Designing a minibinder against a Bacteroidota ACT domain-containing protein

The target is an ACT domain-containing protein from Bacteroidota, and the sequence used may be just one domain of it.

Target sequence: MNKETSELENLISNMNPILNDADYVFCAVSDISGIDLNSIVMQFKEKEGLTLIISKSEADKLGLVYEYVASWITLSVQSQLTAVGFTSAFSKVLSDQNISCNVVAALHHDHIFVNNSDAARAMEALRKFQIKQ

Starting binder, 87 residues: NNSGRTFTKSELRKINWFVQRIRRLVTTSENGKEKLKQKILEKIQALMKFLAKKINGDDDDEVSKEDAKEIIRRMKELIKLVKEFFQ

In silico complex, binder last:
Amino acid sequence: MNKETSELENLISNMNPILNDADYVFCAVSDISGIDLNSIVMQFKEKEGLTLIISKSEADKLGLVYEYVASWITLSVQSQLTAVGFTSAFSKVLSDQNISCNVVAALHHDHIFVNNSDAARAMEALRKFQIKQ
Amino acid sequence: NNSGRTFTKSELRKINWFVQRIRRLVTTSENGKEKLKQKILEKIQALMKFLAKKINGDDDDEVSKEDAKEIIRRMKELIKLVKEFFQ
């Protein structure tokens, strides 16, 4: 077993997925004026505008438009931005179950957004994957 | 006046984006018309909530003719106020 395989196996065995309680949405906005910064999970600048991940409750209060209602899953293992194979491994687990996987690879953790109707199946699949290691 | 017209959700998203851009222009403007500014911002917020309710809901792709008329009325009123604001 080489170093890269051992590192991947360690990430998977310690993945520890956690389902966050609220519903979240992807919105496009021109700016964040009047938006509570504490409600913003992620913002990403694109040519078309600013993409936000924000709680559904806050989006509804503000009149923001979204097409996708998601559940937020955090992989508790410490993120390694240079790691090879981890994102591929957990996203394949979800794709094999026909679950769309929207990944935010952050500094401390990898985060997964799935359709809220798929959240239970996604959590089960990830937990089984972790245990099988 | 287009009393027979309705809108798809795609068209409503474009209207919502346009209204957001108006909000930014009005919010950042310092022309001394503060009462009119607040009136415009209140109407923008109400219109955005109305549009979002129709877009985000499980309703059909197109809004009712009654809702389409209300959207047109609110858009016309907003545009009139914004023209006055930037005179």

The site on the target takes in strand residues A28, V29 and G49, helical residues D60, K61 and L62, and loop residues S30, D31, S33, G34, E48 and G63 through E67. All structures and binding outcomes here are computed, not measured. Each mutant is made from, and compared with, the working design, meaning the best one so far. Swaps are always in the binder.

Mutant 1. N16M replaces an amide in helix 1 with a flexible hydrophobic chain. The starting binder has no reliable placement on the target, so N16 has no contacts to assign. The mutant comes out behind in the prediction and is dropped. It too lacks a settled pose, leaving no contacts to explain the result.

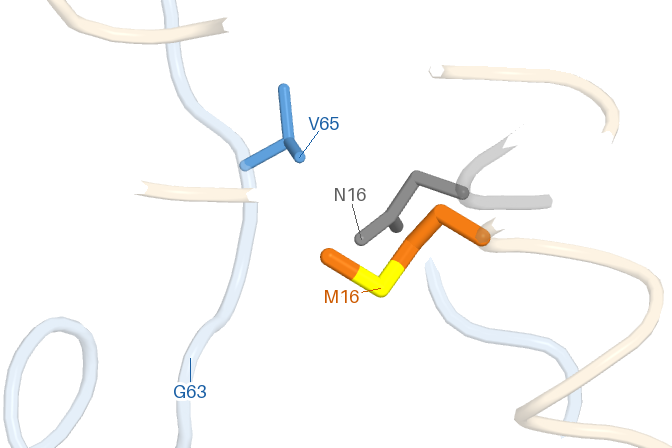
N16M near target G63 and V65, with the old side chain gray, the new one orange and target residues blue. The close-ups each come from a single predicted structure, whose polar contacts are dashed; the text follows the consensus of the predictions, so the two can differ.

Mutant 2. Q20N shortens an amide in helix 1, and A52M enlarges a side chain in helix 2; neither original residue has defined contacts. The result is a poorer predicted binder, and the starting design stays. The pose remains uncertain, and the two effects cannot be separated.

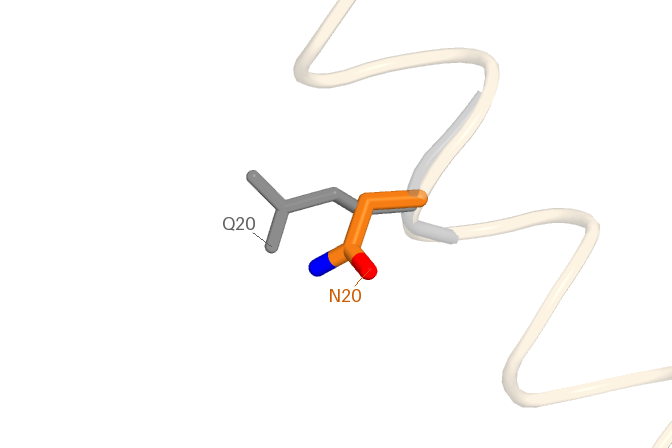
Q20N, with the old binder laid onto the new pose and no target residue close enough to draw.

Mutant 3. T28H in helix 1 comes with K49Q in helix 2, again at positions without assignable contacts. The modelled interface improves greatly, and this becomes the working design. The binder now docks convincingly: H28 hydrogen-bonds to and rests against target D31, while Q49 lies against target K61 and hydrogen-bonds to its backbone. Each swap may supply an anchor, and removing a positive charge beside K61 could also help, but the credit belongs to the pair.

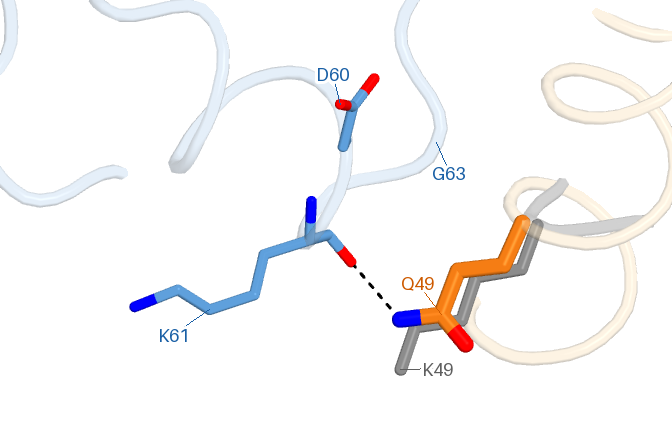
K49Q beside target D60, K61 and G63.

Mutant 4. R23K and H28Y both alter helix 1, where R23 hydrogen-bonds to the backbone of target D31 and S33, and H28 bonds to and packs against D31. Predicted affinity decreases, so neither is kept. K23 makes no lasting contact, and Y28 only grazes D31 and S33. Binder N16 also loses its bond to target G63, and binder R24 its packing against S30 and D31. Lysine probably cannot reproduce arginine's spread of hydrogen-bond donors, and tyrosine may be too long for histidine's place.

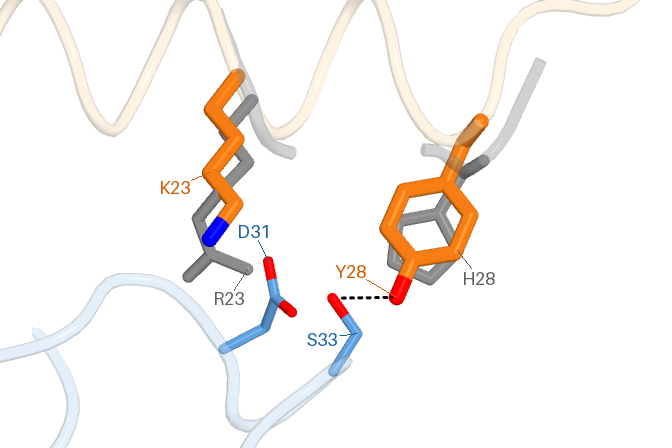
H28Y and R23K beside target D31 and S33.

Mutant 5. I55V trims one carbon from a helix 2 residue that packs against target V65. The mutant comes out ahead in the prediction, and the swap is carried forward. V55 still meets V65, which gains a contact with binder N56 and loses one with binder R13. The smaller side chain may let helix 2 settle closer to this loop.

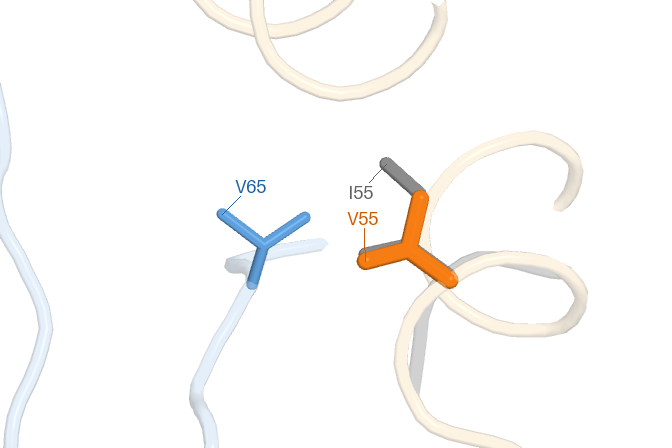
I55V next to target V65.

Mutant 6. N16F and R24I put hydrophobic residues on helix 1. N16 hydrogen-bonds to the backbone of target G63 and packs against V65, while R24 leans on D31. Together the swaps are predicted to impair binding severely and are discarded. No dependable pose remains. Phenylalanine cannot make the amide's bond, and isoleucine is an unlikely partner for aspartate; either could be responsible.

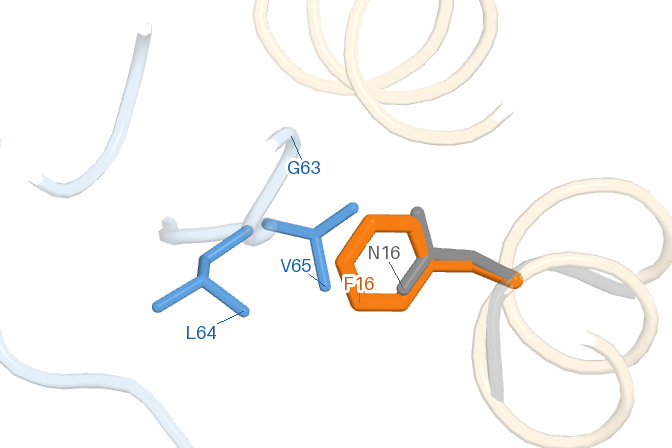
N16F laid onto the earlier design's pose, with target G63, L64 and V65.

Mutant 7. Q20M in helix 1 is paired with Q45W in helix 2. Q20 hydrogen-bonds to the backbone of target A28 and S30, and its own backbone bonds to S30; Q45 bonds to the backbone of K61. The modelled interface deteriorates sharply, and the working design stands. The binder no longer has a clear position. Methionine probably leaves the target's backbone groups without partners, though tryptophan's bulk could contribute as well.

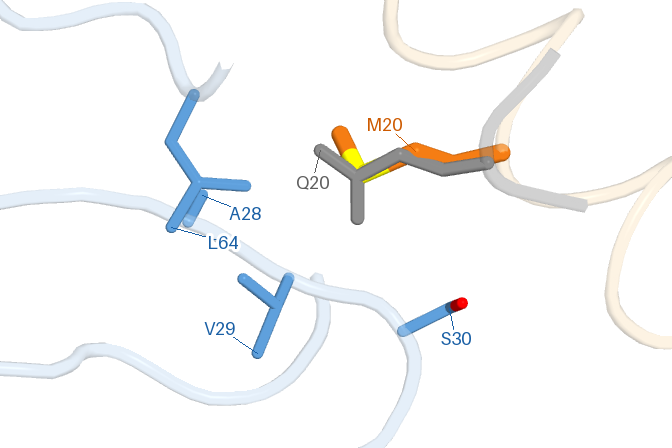
Q20M among target A28, V29, S30 and L64.

Mutant 8. A52I enlarges a helix 2 alanine that sits against target G63. This is a far poorer predicted binder, so alanine stays. The docking becomes uncertain. Glycine has no side chain, so A52 presumably lies right against the target's backbone, with little room for a branched residue.

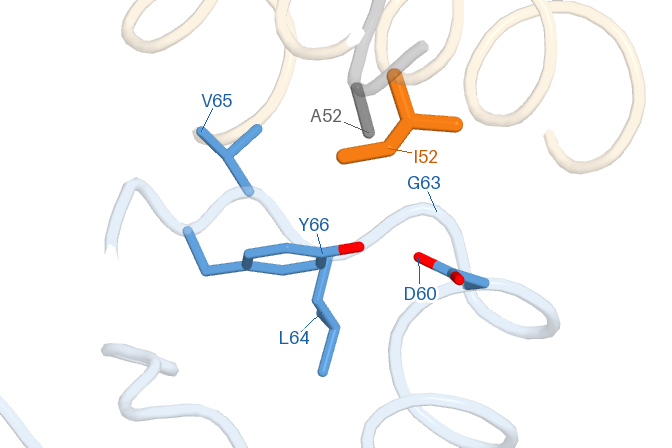
A52I with target D60 and G63 through Y66.

Mutant 9. H28N substitutes a smaller polar group for the ring that bonds to and packs against target D31. Predicted affinity decreases, and histidine is retained. N28 loses D31 and merely brushes S33. This single swap shows that H28 contributes in the model, and suggests that reach and shape matter as well as the ability to donate a hydrogen bond.

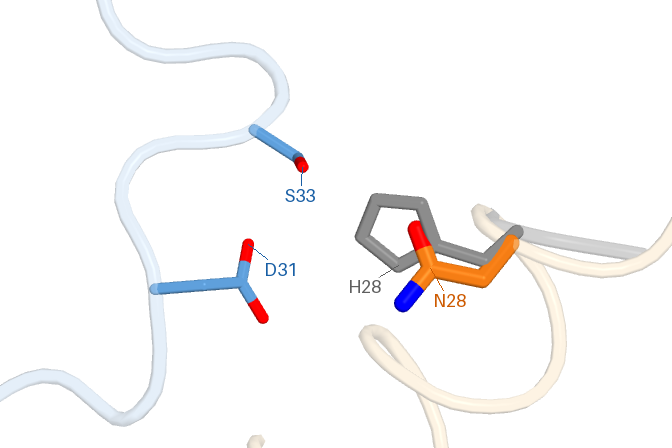
H28N near target D31 and S33.

Mutant 10. Q45L replaces the helix 2 amide bonded to the backbone of target K61, and I72R changes a helix 3 residue with no persistent target contact. The modelled interface improves, and both swaps enter the working design. L45 packs against target L62, binder Q49 keeps its bond to K61 but stops packing there, and R72 makes no regular contact. Leucine against leucine is the likelier source of the gain, though an indirect effect of R72 cannot be excluded.

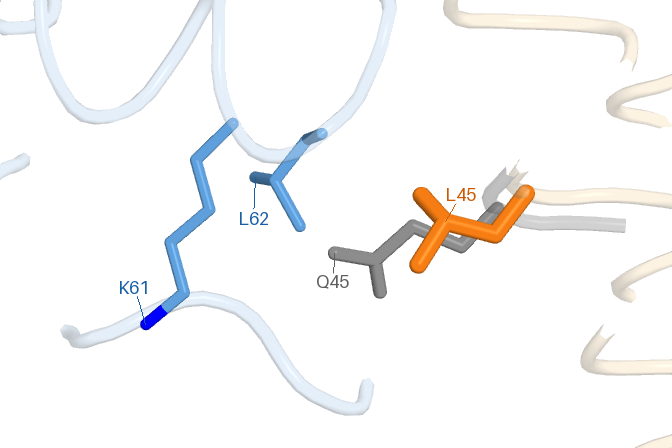
Q45L beside target K61 and L62.

Mutant 11. T27V changes a helix 1 residue that just skims target S33, and K37R a helix 2 residue with no stable contact. Predicted affinity is essentially unchanged, and the swaps are not adopted. V27 skims S33 in the same way, and R37 finds no steady partner, as fits conservative changes at or beyond the rim.

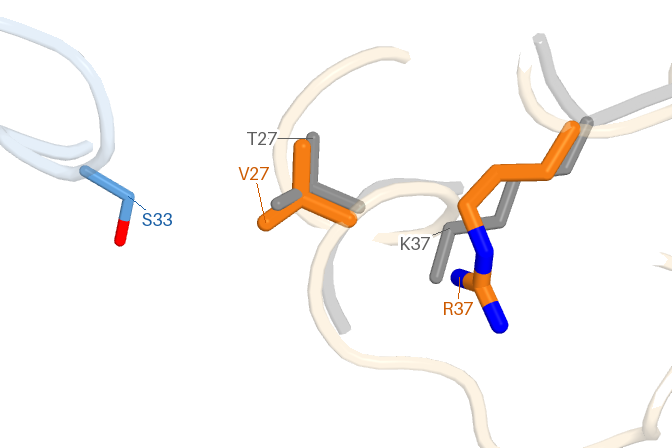
T27V and K37R, with target S33.

Mutant 12. A52L puts leucine in place of the alanine resting on target G63. The mutant comes out far behind in the prediction and is set aside. As with isoleucine, the pose is no longer reliable. Moving the branch farther from the backbone does not help, which points to size as the problem.

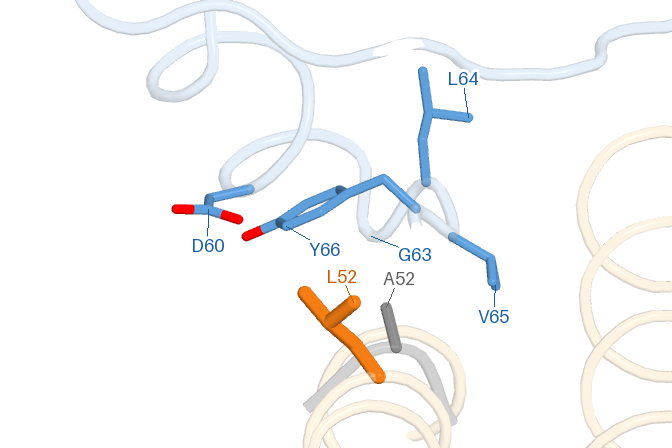
A52L with target D60 and G63 through Y66.

Mutant 13. L45M and Q49E alter neighboring turns of helix 2, where L45 packs against target L62 and Q49 bonds to the backbone of K61. Predicted affinity decreases steeply, and both are rejected. No well-defined complex is left. Glutamate cannot donate a hydrogen bond to a backbone carbonyl and may be repelled by target D60, while methionine may fit L62 less snugly.

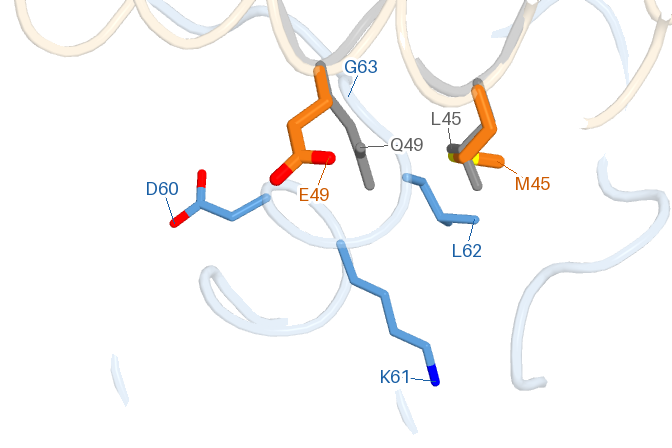
L45M and Q49E along target D60, K61, L62 and G63.

Mutant 14. R23H and Q49S shorten two residues that hydrogen-bond to the target's backbone, R23 at S33 and Q49 at K61. The pair is predicted to impair binding heavily, so the working design holds. The binder loses its defined placement. Both new side chains can form hydrogen bonds, but one or both probably fall short of their partners.

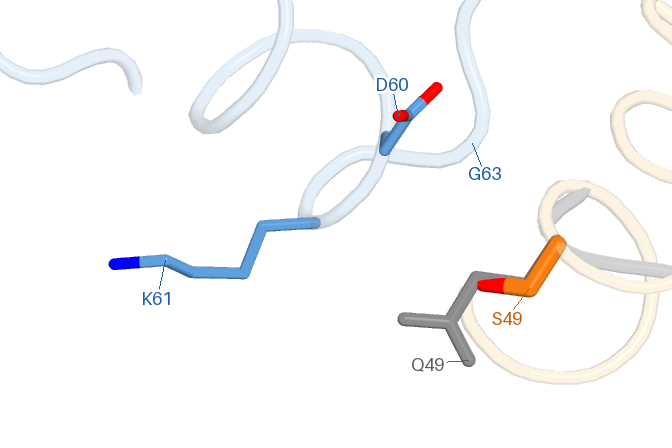
Q49S near target D60, K61 and G63.

Mutant 15. W17M removes a broad helix 1 ring that covers target A28, V29 and S30. The modelled interface deteriorates greatly, and tryptophan stays. M17 still packs against A28 and V29 but misses S30, and binder H28 stops packing against D31. A thin, flexible chain apparently cannot replace the ring's flat surface.

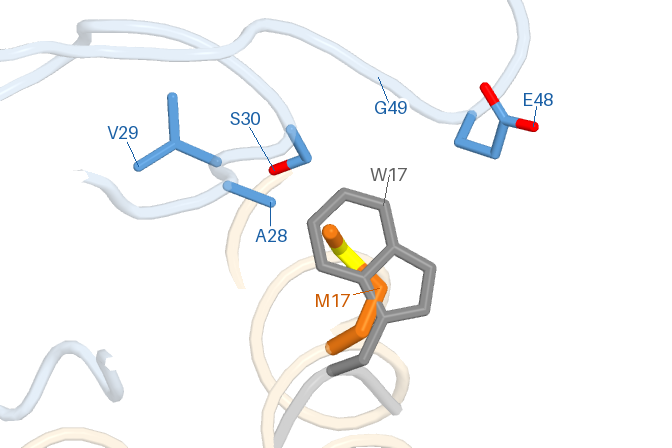
W17M with target A28, V29, S30, E48 and G49.

Mutant 16. R21I and R24S remove two helix 1 arginines: R21 has only glancing contact with target S30, and R24 packs against D31. The mutant comes out about level in the prediction and is not taken up. I21 stays marginal, S24 hydrogen-bonds to D31, and binder H28 loses its packing there. The new bond may offset the lost packing, and neither arginine appears essential.

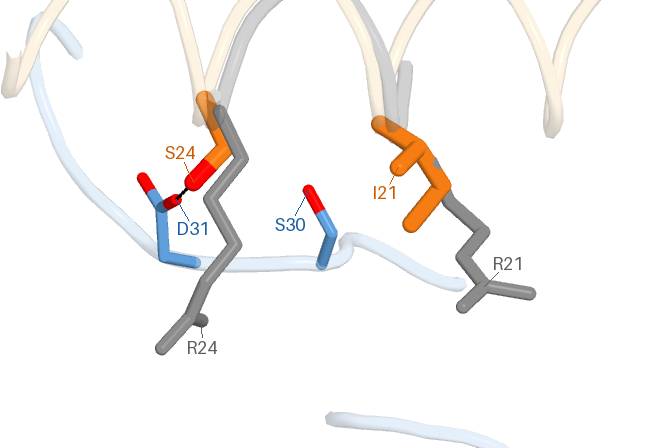
R24S and R21I beside target S30 and D31.

The best design is mutant 10, which carries T28H, Q45L, K49Q, I55V and I72R. It is a far better predicted binder than the start and has a confidently modelled interface.

Final sequence: NNSGRTFTKSELRKINWFVQRIRRLVTHSENGKEKLKQKILEKILALMQFLAKKVNGDDDDEVSKEDAKEIRRRMKELIKLVKEFFQ

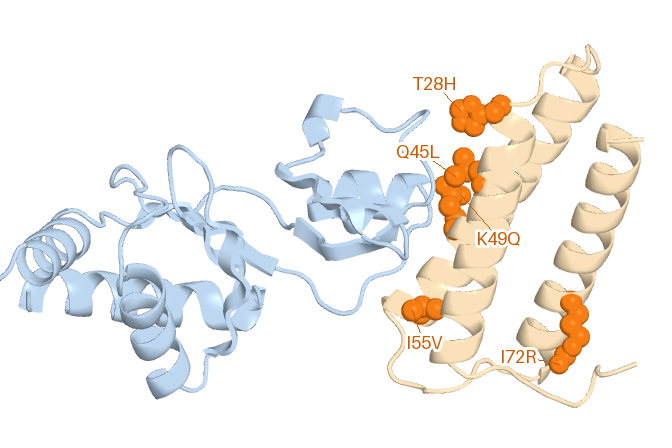
The final complex, with the target pale blue, the binder pale orange and side chains that differ from the start as orange spheres.

The predictions favor two helices that combine close packing with hydrogen bonds to the target's backbone. On binder helix 1, they favor a broad aromatic ring at 17 over target A28 to S30, and histidine at 28 for D31. N16 bonds to target G63, Q20 to A28 and S30, and R23 to S33. These polar residues look worth keeping, although their replacements in a docked design all came with a second swap.

On binder helix 2, the predictions favor leucine at 45 against target L62, a long neutral amide at 49 for the K61 backbone, alanine at 52 against G63, and valine over isoleucine at 55 against V65. Binder M48 also packs against G63, and N56 bonds to the backbone of L64 and Y66, but neither has been varied.

Binder positions 21, 24, 27 and 37 appear to allow some change. The clearest things to avoid, going by the predictions, are bulk at 52, loss of the ring at 17 and a shorter side chain at 28. Paired swaps also argue against hydrophobic residues at 16 and 20, lysine or histidine at 23, and an acidic or short residue at 49.